# Mutating a nanobody against an effector-binding domain

Our target was an effector-binding domain-containing protein from Pseudomonadota.

Target sequence: MDIKTTDPLTVLSAERRITLGEVATASAELCPAIEQEAQQHGMAISGPWIFVSHGLPQDACTAFRIEFCLPVSASGPYQGDFTLKTLAPMLCAAKQHIGPLRTLFSEGYGPLLQAITDAGHDFSGESREVYRRWHGPDAADNQIEIQFGLQR

Starting nanobody, numbered sequentially along the chain: QVQLVESGGGSVQAGGSLRLSCAASGVTSSILQIGWFRQAPGKQREFVAAISIYFGIIYYADSVKGRFTITRDNAKNTMYLQMDSLKPEDTAVYYCNADSFDPSYILNQYWGQGTQVTVSS

In silico complex, binder last:
Amino acid sequence: MDIKTTDPLTVLSAERRITLGEVATASAELCPAIEQEAQQHGMAISGPWIFVSHGLPQDACTAFRIEFCLPVSASGPYQGDFTLKTLAPMLCAAKQHIGPLRTLFSEGYGPLLQAITDAGHDFSGESREVYRRWHGPDAADNQIEIQFGLQR
Amino acid sequence: QVQLVESGGGSVQAGGSLRLSCAASGVTSSILQIGWFRQAPGKQREFVAAISIYFGIIYYADSVKGRFTITRDNAKNTMYLQMDSLKPEDTAVYYCNADSFDPSYILNQYWGQGTQVTVSS
């Protein structure tokens, strides 16, 4: 578990209110569309995908806010189908998950959430997944950084 | 809490088929991923197959791809593992496993009691 404050980032983003069970379908539609929009507007992709959750639910049926954020280098106003904004700094507890997606909860989320609770921190309600390395769902060398926002 | 109960194990000759069931009860809406592990005598427990609800993805171990099919019946809260073209190497106790969150944001792993599968030459 690593306690840190994230850097601010310029992102091209889309927001949805969906359930956990709908995230895969939404990202499969939105992520290619956001990348295409960035390319069409001359925005250089400057970092990995960041999925930002607000009020991450404890079940697959509760709707929550999620943002699909693509870090970009942008120099000028944007008019289009998505939102160009600054993703704010977040005080967080973070853990790197090295492995396939199937172990993300048991080896990533589980140990991180237990460590936060054991340390006596309070959650802010924001959490993020940063896809630092991605070679498909089964790849043993995927690197996904899990970040849970903390209250001061 | 989540409870998992396996059924459908048994003995079959090589090349045969079996279908395992895992019935889930309790707070089943909290399940993020559900699947199967197996353990042969004298070996480590190994992953077989899983359904991720969060990612909408089905995973298979390389040793079972093309032979095993995992499915889920949401109305019955039951997961199935269809095992075709069975080999003696598939002989093991098969365990149903689920990952879920509780209201305190603790990730819990649940295991069934196991069901024996025996494949004879």
């Amino acid at each position: 578990m690593d306690i840190k404050t994230t850097d601010p980032l310029t992102v091209l983003s889309a927001e949805r209110r969906i359930t956990l069970g709908e995230v895969a379908t939404a990202s499969a539609e939105l992520c290619p569309a956001i990348e295409q929009e960035a390319q069409q507007h001359g925005m250089a992709i400057s970092g990995p995908w960041i999925f930002v959750s607000h009020g991450l639910p404890q079940d697959a049926c509760t709707a929550f806010r999620i943002e699909f954020c693509l870090p970009v280098s942008a120099s000028g106003p944007y008019q289009g189908d998505f939102t160009l904004k600054t993703l704010a700094p977040m005080l967080c507890a973070a853990k790197q998950h090295i492995g396939p997606l199937r172990t993300l909860f048991s080896e990533g989320y589980g140990p991180l959430l237990q460590a936060i609770t054991d340390a006596g921190h309070d959650f802010s309600g924001e959490s993020r997944e940063v896809y630092r390395r991605w070679h498909g769902p089964d790849a043993a060398d995927n690197q996904i950084e899990i970040q849970f926002g903390l209250q001061r | 809490q989540v409870q998992l109960v396996e059924s459908g194990g048994g003995s079959v000759q090589a090349g045969g088929s079996l279908r395992l069931s895992c019935a889930a009860s309790g707070v089943t809406s909290s399940i993020l991923q559900i699947g199967w592990f197996r353990q042969a005598p004298g070996k480590q427990r190994e992953f077989v197959a899983a359904i991720s609800i969060y990612f909408g993805i089905i995973y298979y171990a390389d040793s079972v791809k093309g032979r095993f099919t995992i499915t889920r019946d949401n109305a019955k809260n039951t997961m199935y593992l269809q095992m075709d073209s069975l080999k003696p190497e598939d002989t093991a106790v098969y365990y149903c496993n689920a990952d879920s969150f509780d209201p305190s944001y603790i990730l819990n792993q649940y295991w069934g009691q196991g069901t024996q599968v025996t494949v004879s030459s």

All the structures and outcomes here were computed, and none was measured in an experiment.

## 1. Position 59

We began in the binder's CDR2 with arginine in place of Tyr59, which was computed to be strongly unfavorable. The tyrosine had rested against the target's Leu101 and Arg102, whereas the mutant could not be placed reliably on the target. Trading an aromatic ring for a positive charge beside Arg102 plausibly cost packing and added repulsion. The starting nanobody remained our working design.

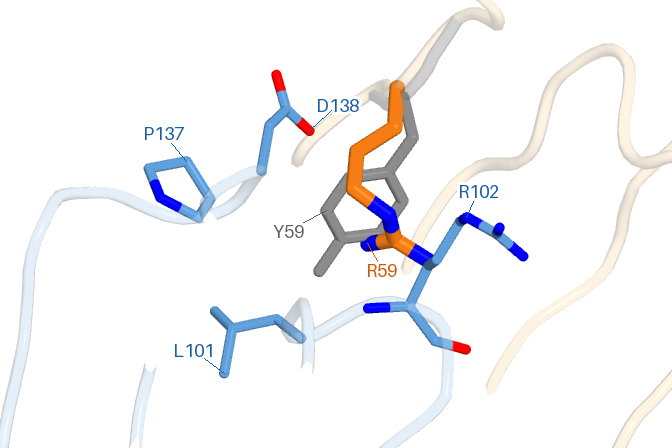
Arginine (orange) in place of Tyr59 (gray), overlaid on the earlier pose, with target Leu101, Arg102, Pro137 and Asp138 in blue. Dashes in these pictures mark polar contacts in a single prediction; only those that persist from model to model count as bonds in the text.

## 2. Position 105

Phenylalanine in place of Tyr105, in CDR3, was computed to be favorable. Removing the hydroxyl cost a hydrogen bond to the backbone of target Leu56, but the ring kept the target's Gln58 and Phe123 and added Leu113 and Phe148. These largely nonpolar neighbors may have suited a plain ring. Binder Phe55 and Asp99 also gained contact with the target's own Phe105. We kept the mutation.

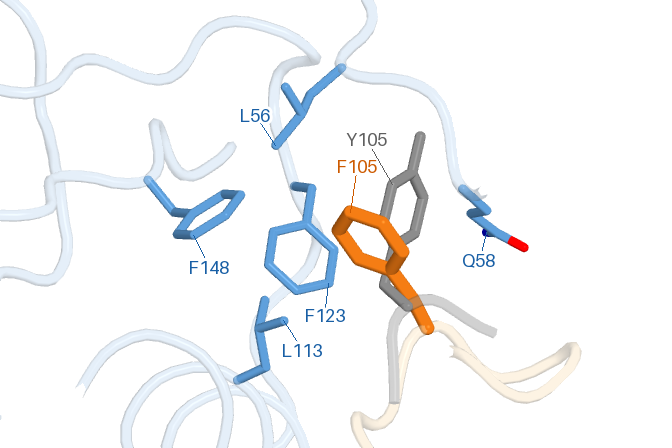
Phenylalanine in place of Tyr105, with target Leu56, Gln58, Leu113, Phe123 and Phe148.

## 3. Position 59

Arginine in place of Tyr59 came up again on the new working design, and again it was computed to be strongly unfavorable. With the ring gone from target Leu101 and Arg102, no dependable binding arrangement emerged, despite the change in CDR3.

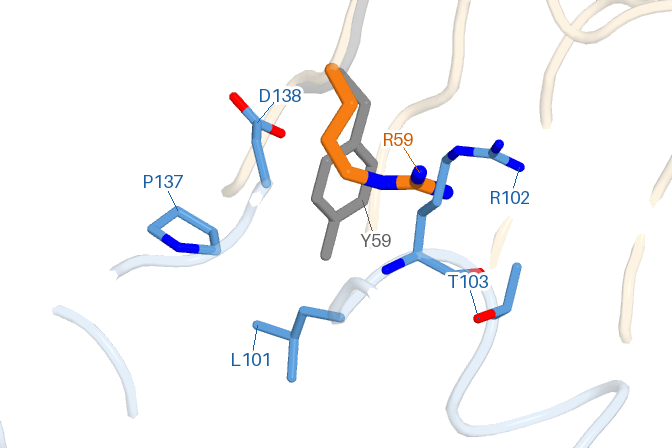
Arginine in place of Tyr59, overlaid on the earlier pose, with target Leu101, Arg102 and Thr103.

## 4. Position 56

The next CDR2 mutant, with asparagine in place of Gly56, was computed to be favorable and became the working design. Glycine had made no lasting contact, and asparagine only grazed Gly21, Ala24 and Thr25 on a target helix. Such light contact hardly explained the gain, though an effect on loop shape was possible.

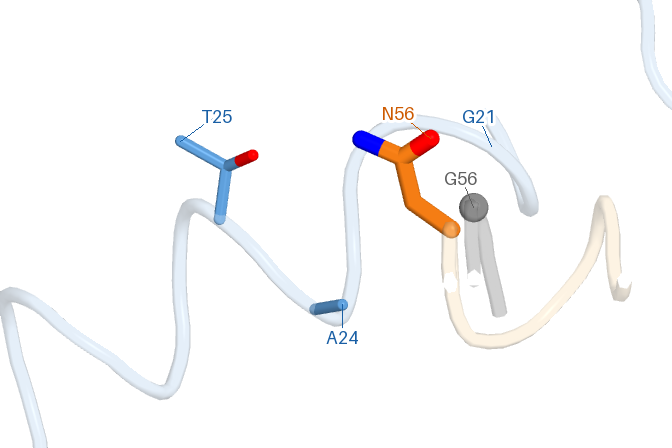
Asparagine in place of Gly56, with target Gly21, Ala24 and Thr25.

## 5. Positions 99 and 104

Two CDR3 mutations, glutamate in place of Asp99 and asparagine in place of Ser104, were together computed to be unfavorable. Aspartate had leaned on target Phe105, while the longer glutamate only brushed that ring and Ser106. Position 104 had no stable contact either way.

Elsewhere, binder Phe101 gained target Phe105 and Tyr109, but binder Phe105 lost target Phe123 and Phe148, and binder Gln33 stopped packing against target Arg102. CDR3 may have shifted, though we could not assign that to either mutation. Neither was kept.

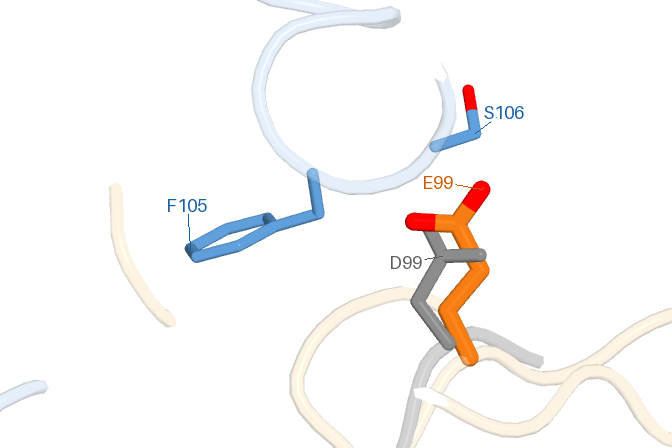
Glutamate in place of Asp99, with target Phe105 and Ser106.

## 6. Positions 54 and 59

Asparagine in place of Tyr54, paired with glutamate in place of Tyr59, was computed to be strongly unfavorable. Tyr54 had lain against the target's Leu20, Phe105 and Glu129, hydrogen-bonding to the last, while Tyr59 had covered Leu101 and Arg102. The mutant gave no trustworthy complex. Losing two aromatic rings probably removed too much packing, even with a negative charge available for Arg102.

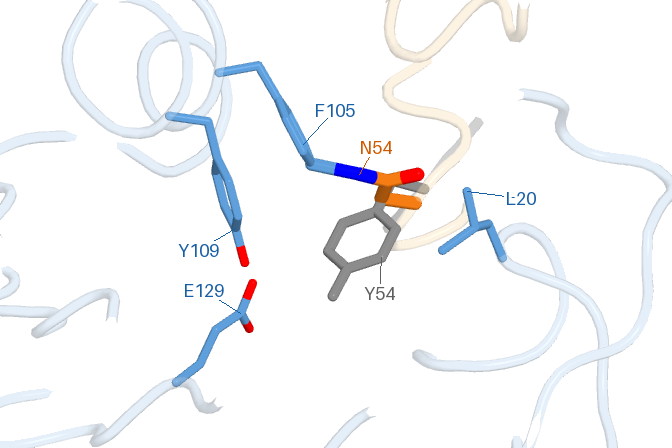
Asparagine in place of Tyr54, with target Leu20, Phe105, Tyr109 and Glu129.

## 7. Position 58

Threonine in place of Ile58 was computed to be neutral. Neither side chain engaged the target steadily, which probably explained why this CDR2 position tolerated a polar residue right next to the sensitive Tyr59. Isoleucine stayed.

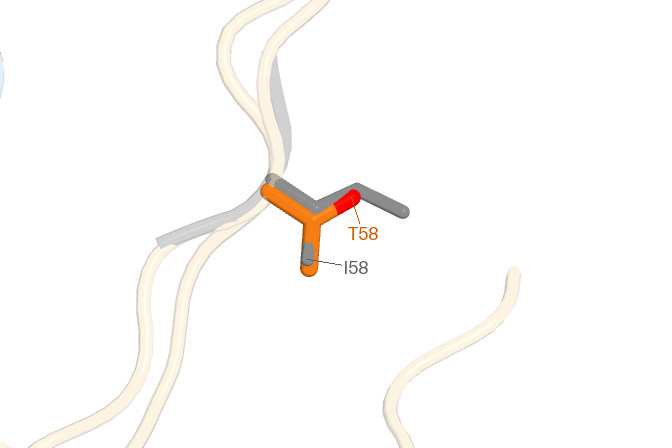
Threonine in place of Ile58, with no target residue near enough to draw.

## 8. Position 100

Back in CDR3, alanine in place of Ser100 was computed to be favorable, and we carried it forward. Neither residue held a contact with the target, and binder Gln33 actually lost its packing against target Arg102. So the contacts did not account for this gain, which may have arisen within the loop.

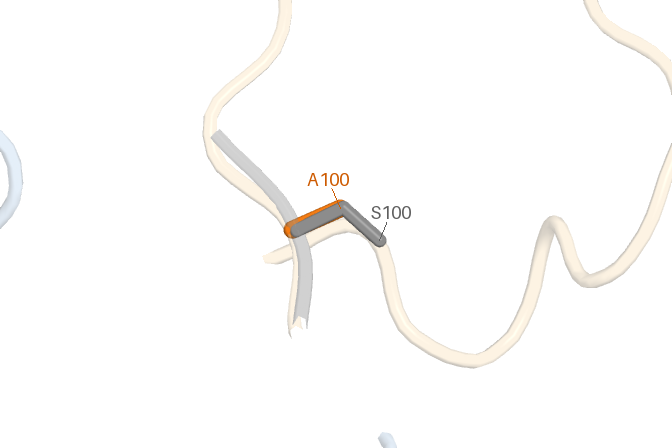
Alanine in place of Ser100, with no target residue close enough to show.

## 9. Position 101

One residue along, isoleucine in place of Phe101 was computed to be strongly unfavorable. The ring had spanned target Gln58 and Leu113, but isoleucine reached only Gln58. Binder Leu107 also lost target Tyr109, and a new backbone hydrogen bond from binder Pro103 to target Gln58 did not compensate. A shorter, branched side chain may have supported CDR3 less well.

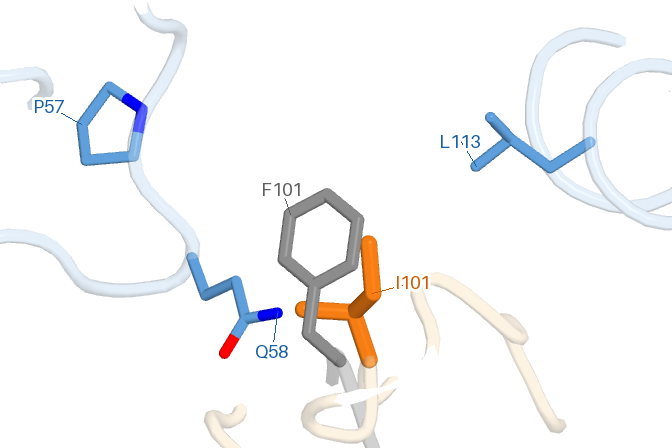
Isoleucine in place of Phe101, with target Pro57, Gln58 and Leu113.

## 10. Position 99

With histidine in place of Asp99, the computed outcome was essentially unchanged. Histidine kept target Phe105 and added Ser106, and binder Phe105 picked up target Leu56. Against that, binder Phe55 lost target Phe105, and binder Gln109 lost target Ser106. Gains and losses seemed to cancel, and aspartate remained.

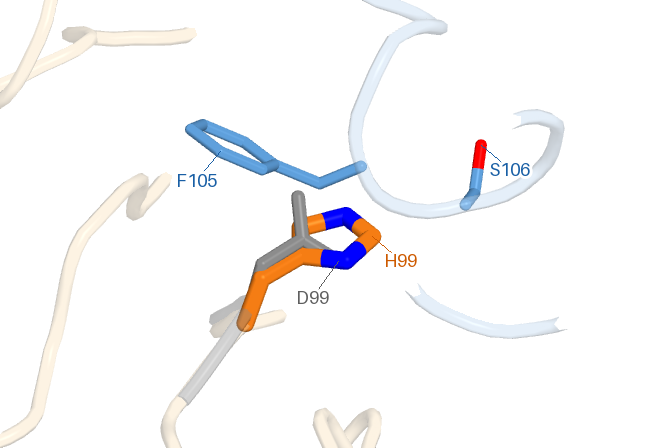
Histidine in place of Asp99, with target Phe105 and Ser106.

## 11. Position 99

Lysine in place of Asp99 was computed to be strongly unfavorable. It met target Ser106 instead of Phe105, while binder Leu107 and Gln109 lost target Tyr109 and Ser106, respectively. Alongside the glutamate and histidine mutants, this suggested that long, flexible side chains settled poorly against target Phe105. The reversed charge may also have contributed.

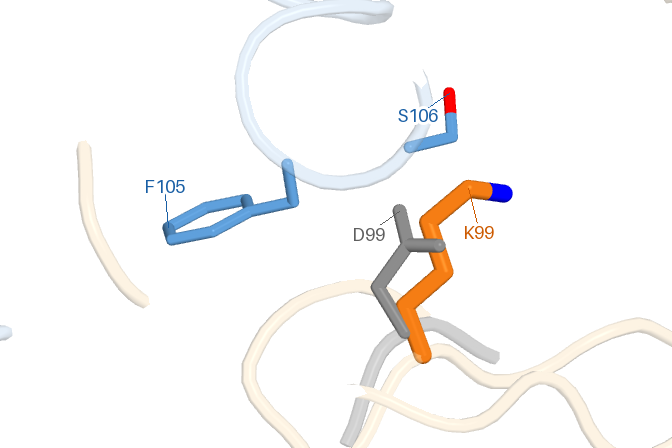
Lysine in place of Asp99, with target Phe105 and Ser106.

## 12. Position 106

Leucine in place of Ile106, in CDR3, was computed to be neutral and was not adopted. Both isomers lay against Gln114 and Thr117 on a target helix. Leucine also reached target Leu113, but binder Phe101 lost that same residue, so one nonpolar contact apparently replaced another.

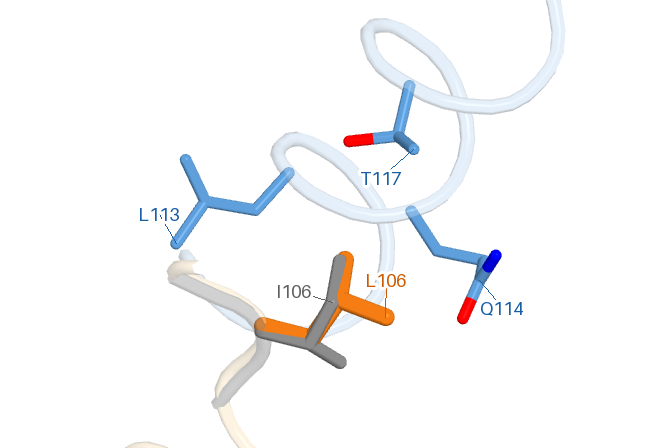
Leucine in place of Ile106, with target Leu113, Gln114 and Thr117.

## 13. Position 101

Then came leucine in place of Phe101, computed to be strongly unfavorable. As with isoleucine, it kept target Gln58 and lost Leu113, binder Pro103 gained its hydrogen bond, and binder Leu107 parted from target Tyr109. Hydrophobicity alone was apparently insufficient. Since the previous mutant had tolerated Phe101 leaving Leu113, the flat ring may have mattered more for how it seated the loop.

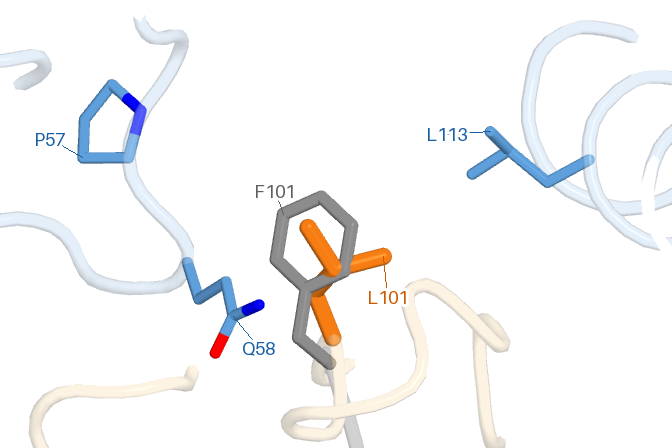
Leucine in place of Phe101, with target Pro57, Gln58 and Leu113.

## 14. Position 33

In CDR1, glutamate in place of Gln33 was computed to be strongly unfavorable. Glutamine had hydrogen-bonded to the backbone of target Arg102 and rested against target Phe105, while glutamate only skimmed both. Binder Leu107 and Gln109 also lost target Tyr109 and Ser106. The two side chains were similar in shape, so the likely cause was the loss of the amide, which could donate a hydrogen bond where a carboxylate could not.

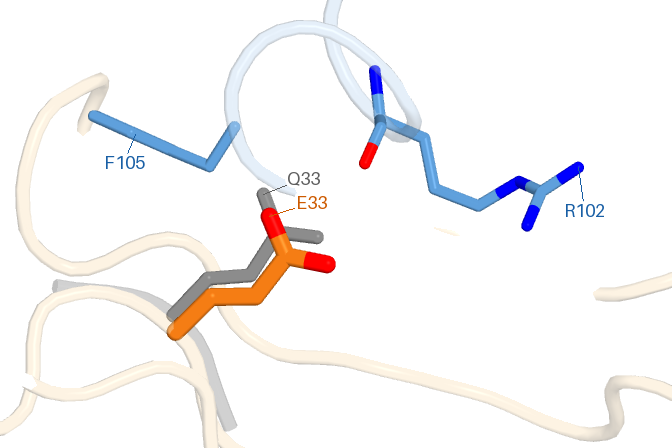
Glutamate in place of Gln33, with target Arg102 and Phe105.

## 15. Positions 105 and 106

Tyrosine in place of binder Phe105, together with leucine in place of Ile106, was computed to be neutral. Tyrosine recovered the hydrogen bond to the backbone of target Leu56 but gave up Phe148. Leucine traded target Thr117 for Leu113, which binder Phe101 lost. Phenylalanine's earlier advantage therefore seemed to depend on the surrounding sequence. The working design stayed as it was.

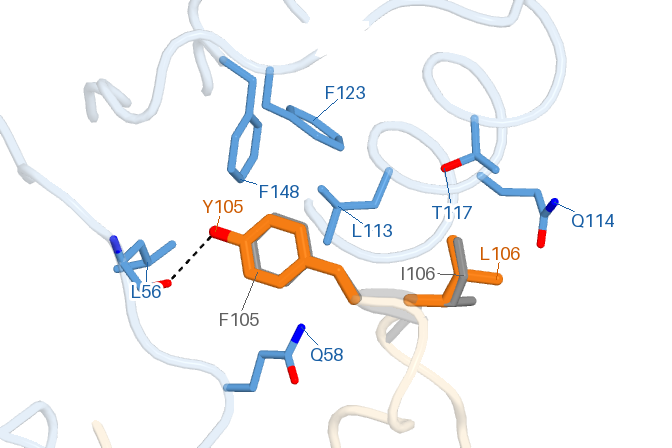
Tyrosine in place of Phe105 and leucine in place of Ile106, with target Leu56, Leu113, Thr117, Phe123 and Phe148.

## 16. Positions 54 and 59

A mutant with glutamine in place of Tyr54 and phenylalanine in place of Tyr59 was computed to be unfavorable. Glutamine kept target Leu20 and Phe105 but lost Glu129, while phenylalanine kept target Leu101 and Arg102 and added Pro137 and Asp138.

Binder Leu32 and Gln33 gained packing against target Asp59 and Arg102, but binder Asp99, Leu107 and Gln109 lost target Phe105, Tyr109 and Ser106. The missing bond to Glu129 was a plausible cause, although the paired mutations left that open.

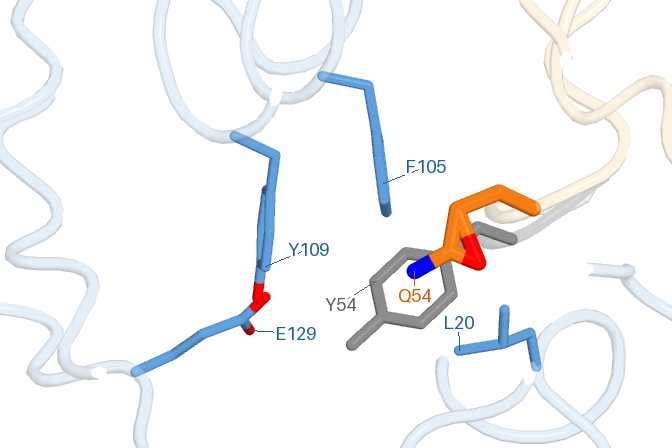
Glutamine in place of Tyr54, with target Leu20, Phe105, Tyr109 and Glu129.

## 17. Position 33

Arginine in place of Gln33 was computed to be strongly unfavorable. Where glutamine had engaged target Phe105 and the backbone of Arg102, this mutant found no convincing placement. Extra bulk and a positive charge near Arg102 were likely problems. Both charges had now fared badly here, pointing toward a neutral amide.

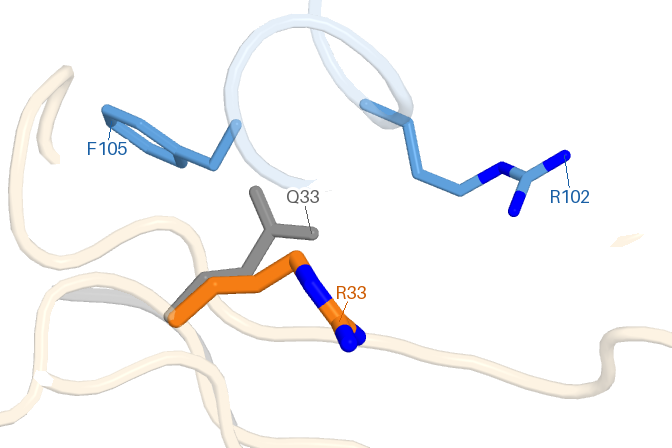
Arginine in place of Gln33, overlaid on the earlier pose, with target Arg102 and Phe105.

## 18. Positions 29 and 54

Alanine in place of Ser29, with arginine in place of Tyr54, was computed to be favorable, and both were kept. In CDR1, alanine preserved the backbone-to-backbone hydrogen bond with target Ala60 and added packing against Asp59. Arginine retained target Phe105, exchanged Leu20 for Val23, and formed a salt bridge with Glu129 where tyrosine had made a hydrogen bond.

Binder Phe105 also gained target Leu56, while binder Phe101 lost target Leu113. Pairing charges while preserving packing offered a reasonable explanation, but neither mutation was tested alone.

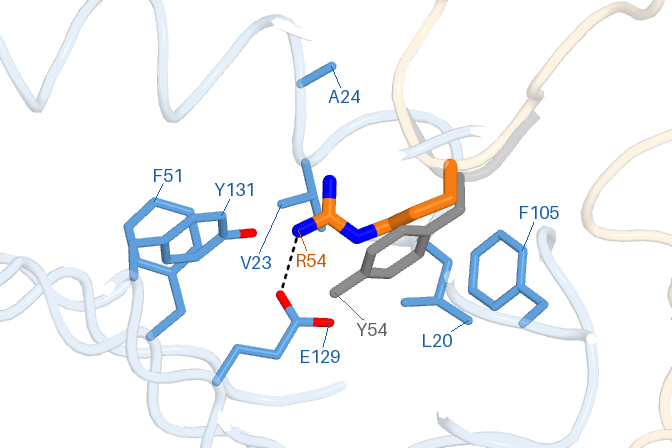
Arginine in place of Tyr54, with target Leu20, Val23, Phe105 and Glu129.

## What this target wanted

That mutant was the best design overall, computed to be far more favorable than the start. It carried Ala29, Arg54, Asn56, Ala100 and Phe105.

Final sequence: QVQLVESGGGSVQAGGSLRLSCAASGVTASILQIGWFRQAPGKQREFVAAISIRFNIIYYADSVKGRFTITRDNAKNTMYLQMDSLKPEDTAVYYCNADAFDPSFILNQYWGQGTQVTVSS

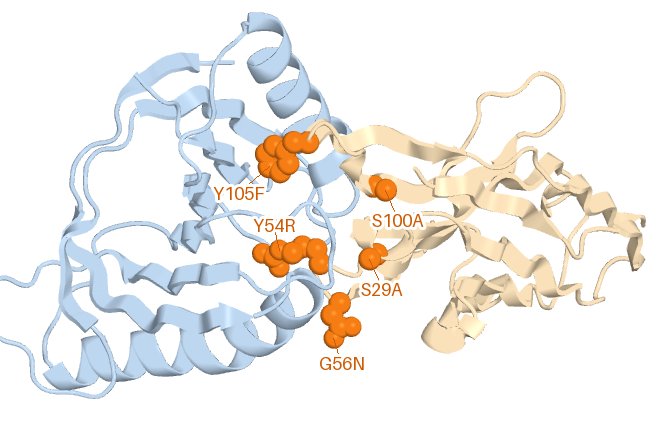
The final complex, with the target pale blue, the binder pale orange and the side chains that differed from the start as orange spheres.

So what did the predictions favor? In CDR1, they favored neutral Gln33 bonding to the backbone of target Arg102, with small Ala29 pairing its backbone with target Ala60. In CDR2, they favored an aromatic ring at 59 against target Leu101 and Arg102, and a residue at 54 able both to lie against target Phe105 and to bond with Glu129. Binder Leu32, Phe55 and Leu107, never varied, supplied further nonpolar contact with target Phe105.

In CDR3, they favored phenylalanine at 101 beside target Gln58, and an aromatic ring at 105 against target Leu113 and Phe123, with phenylalanine doing at least as well as tyrosine. Position 99 accepted aspartate or histidine, and 106 accepted isoleucine or leucine. Binder Asn56 and Ala100 helped with little or no direct contact.

The predictions argued against glutamate or arginine at 33, arginine at 59, lysine at 99, branched aliphatic side chains at 101, and removing the rings at 54 and 59 together.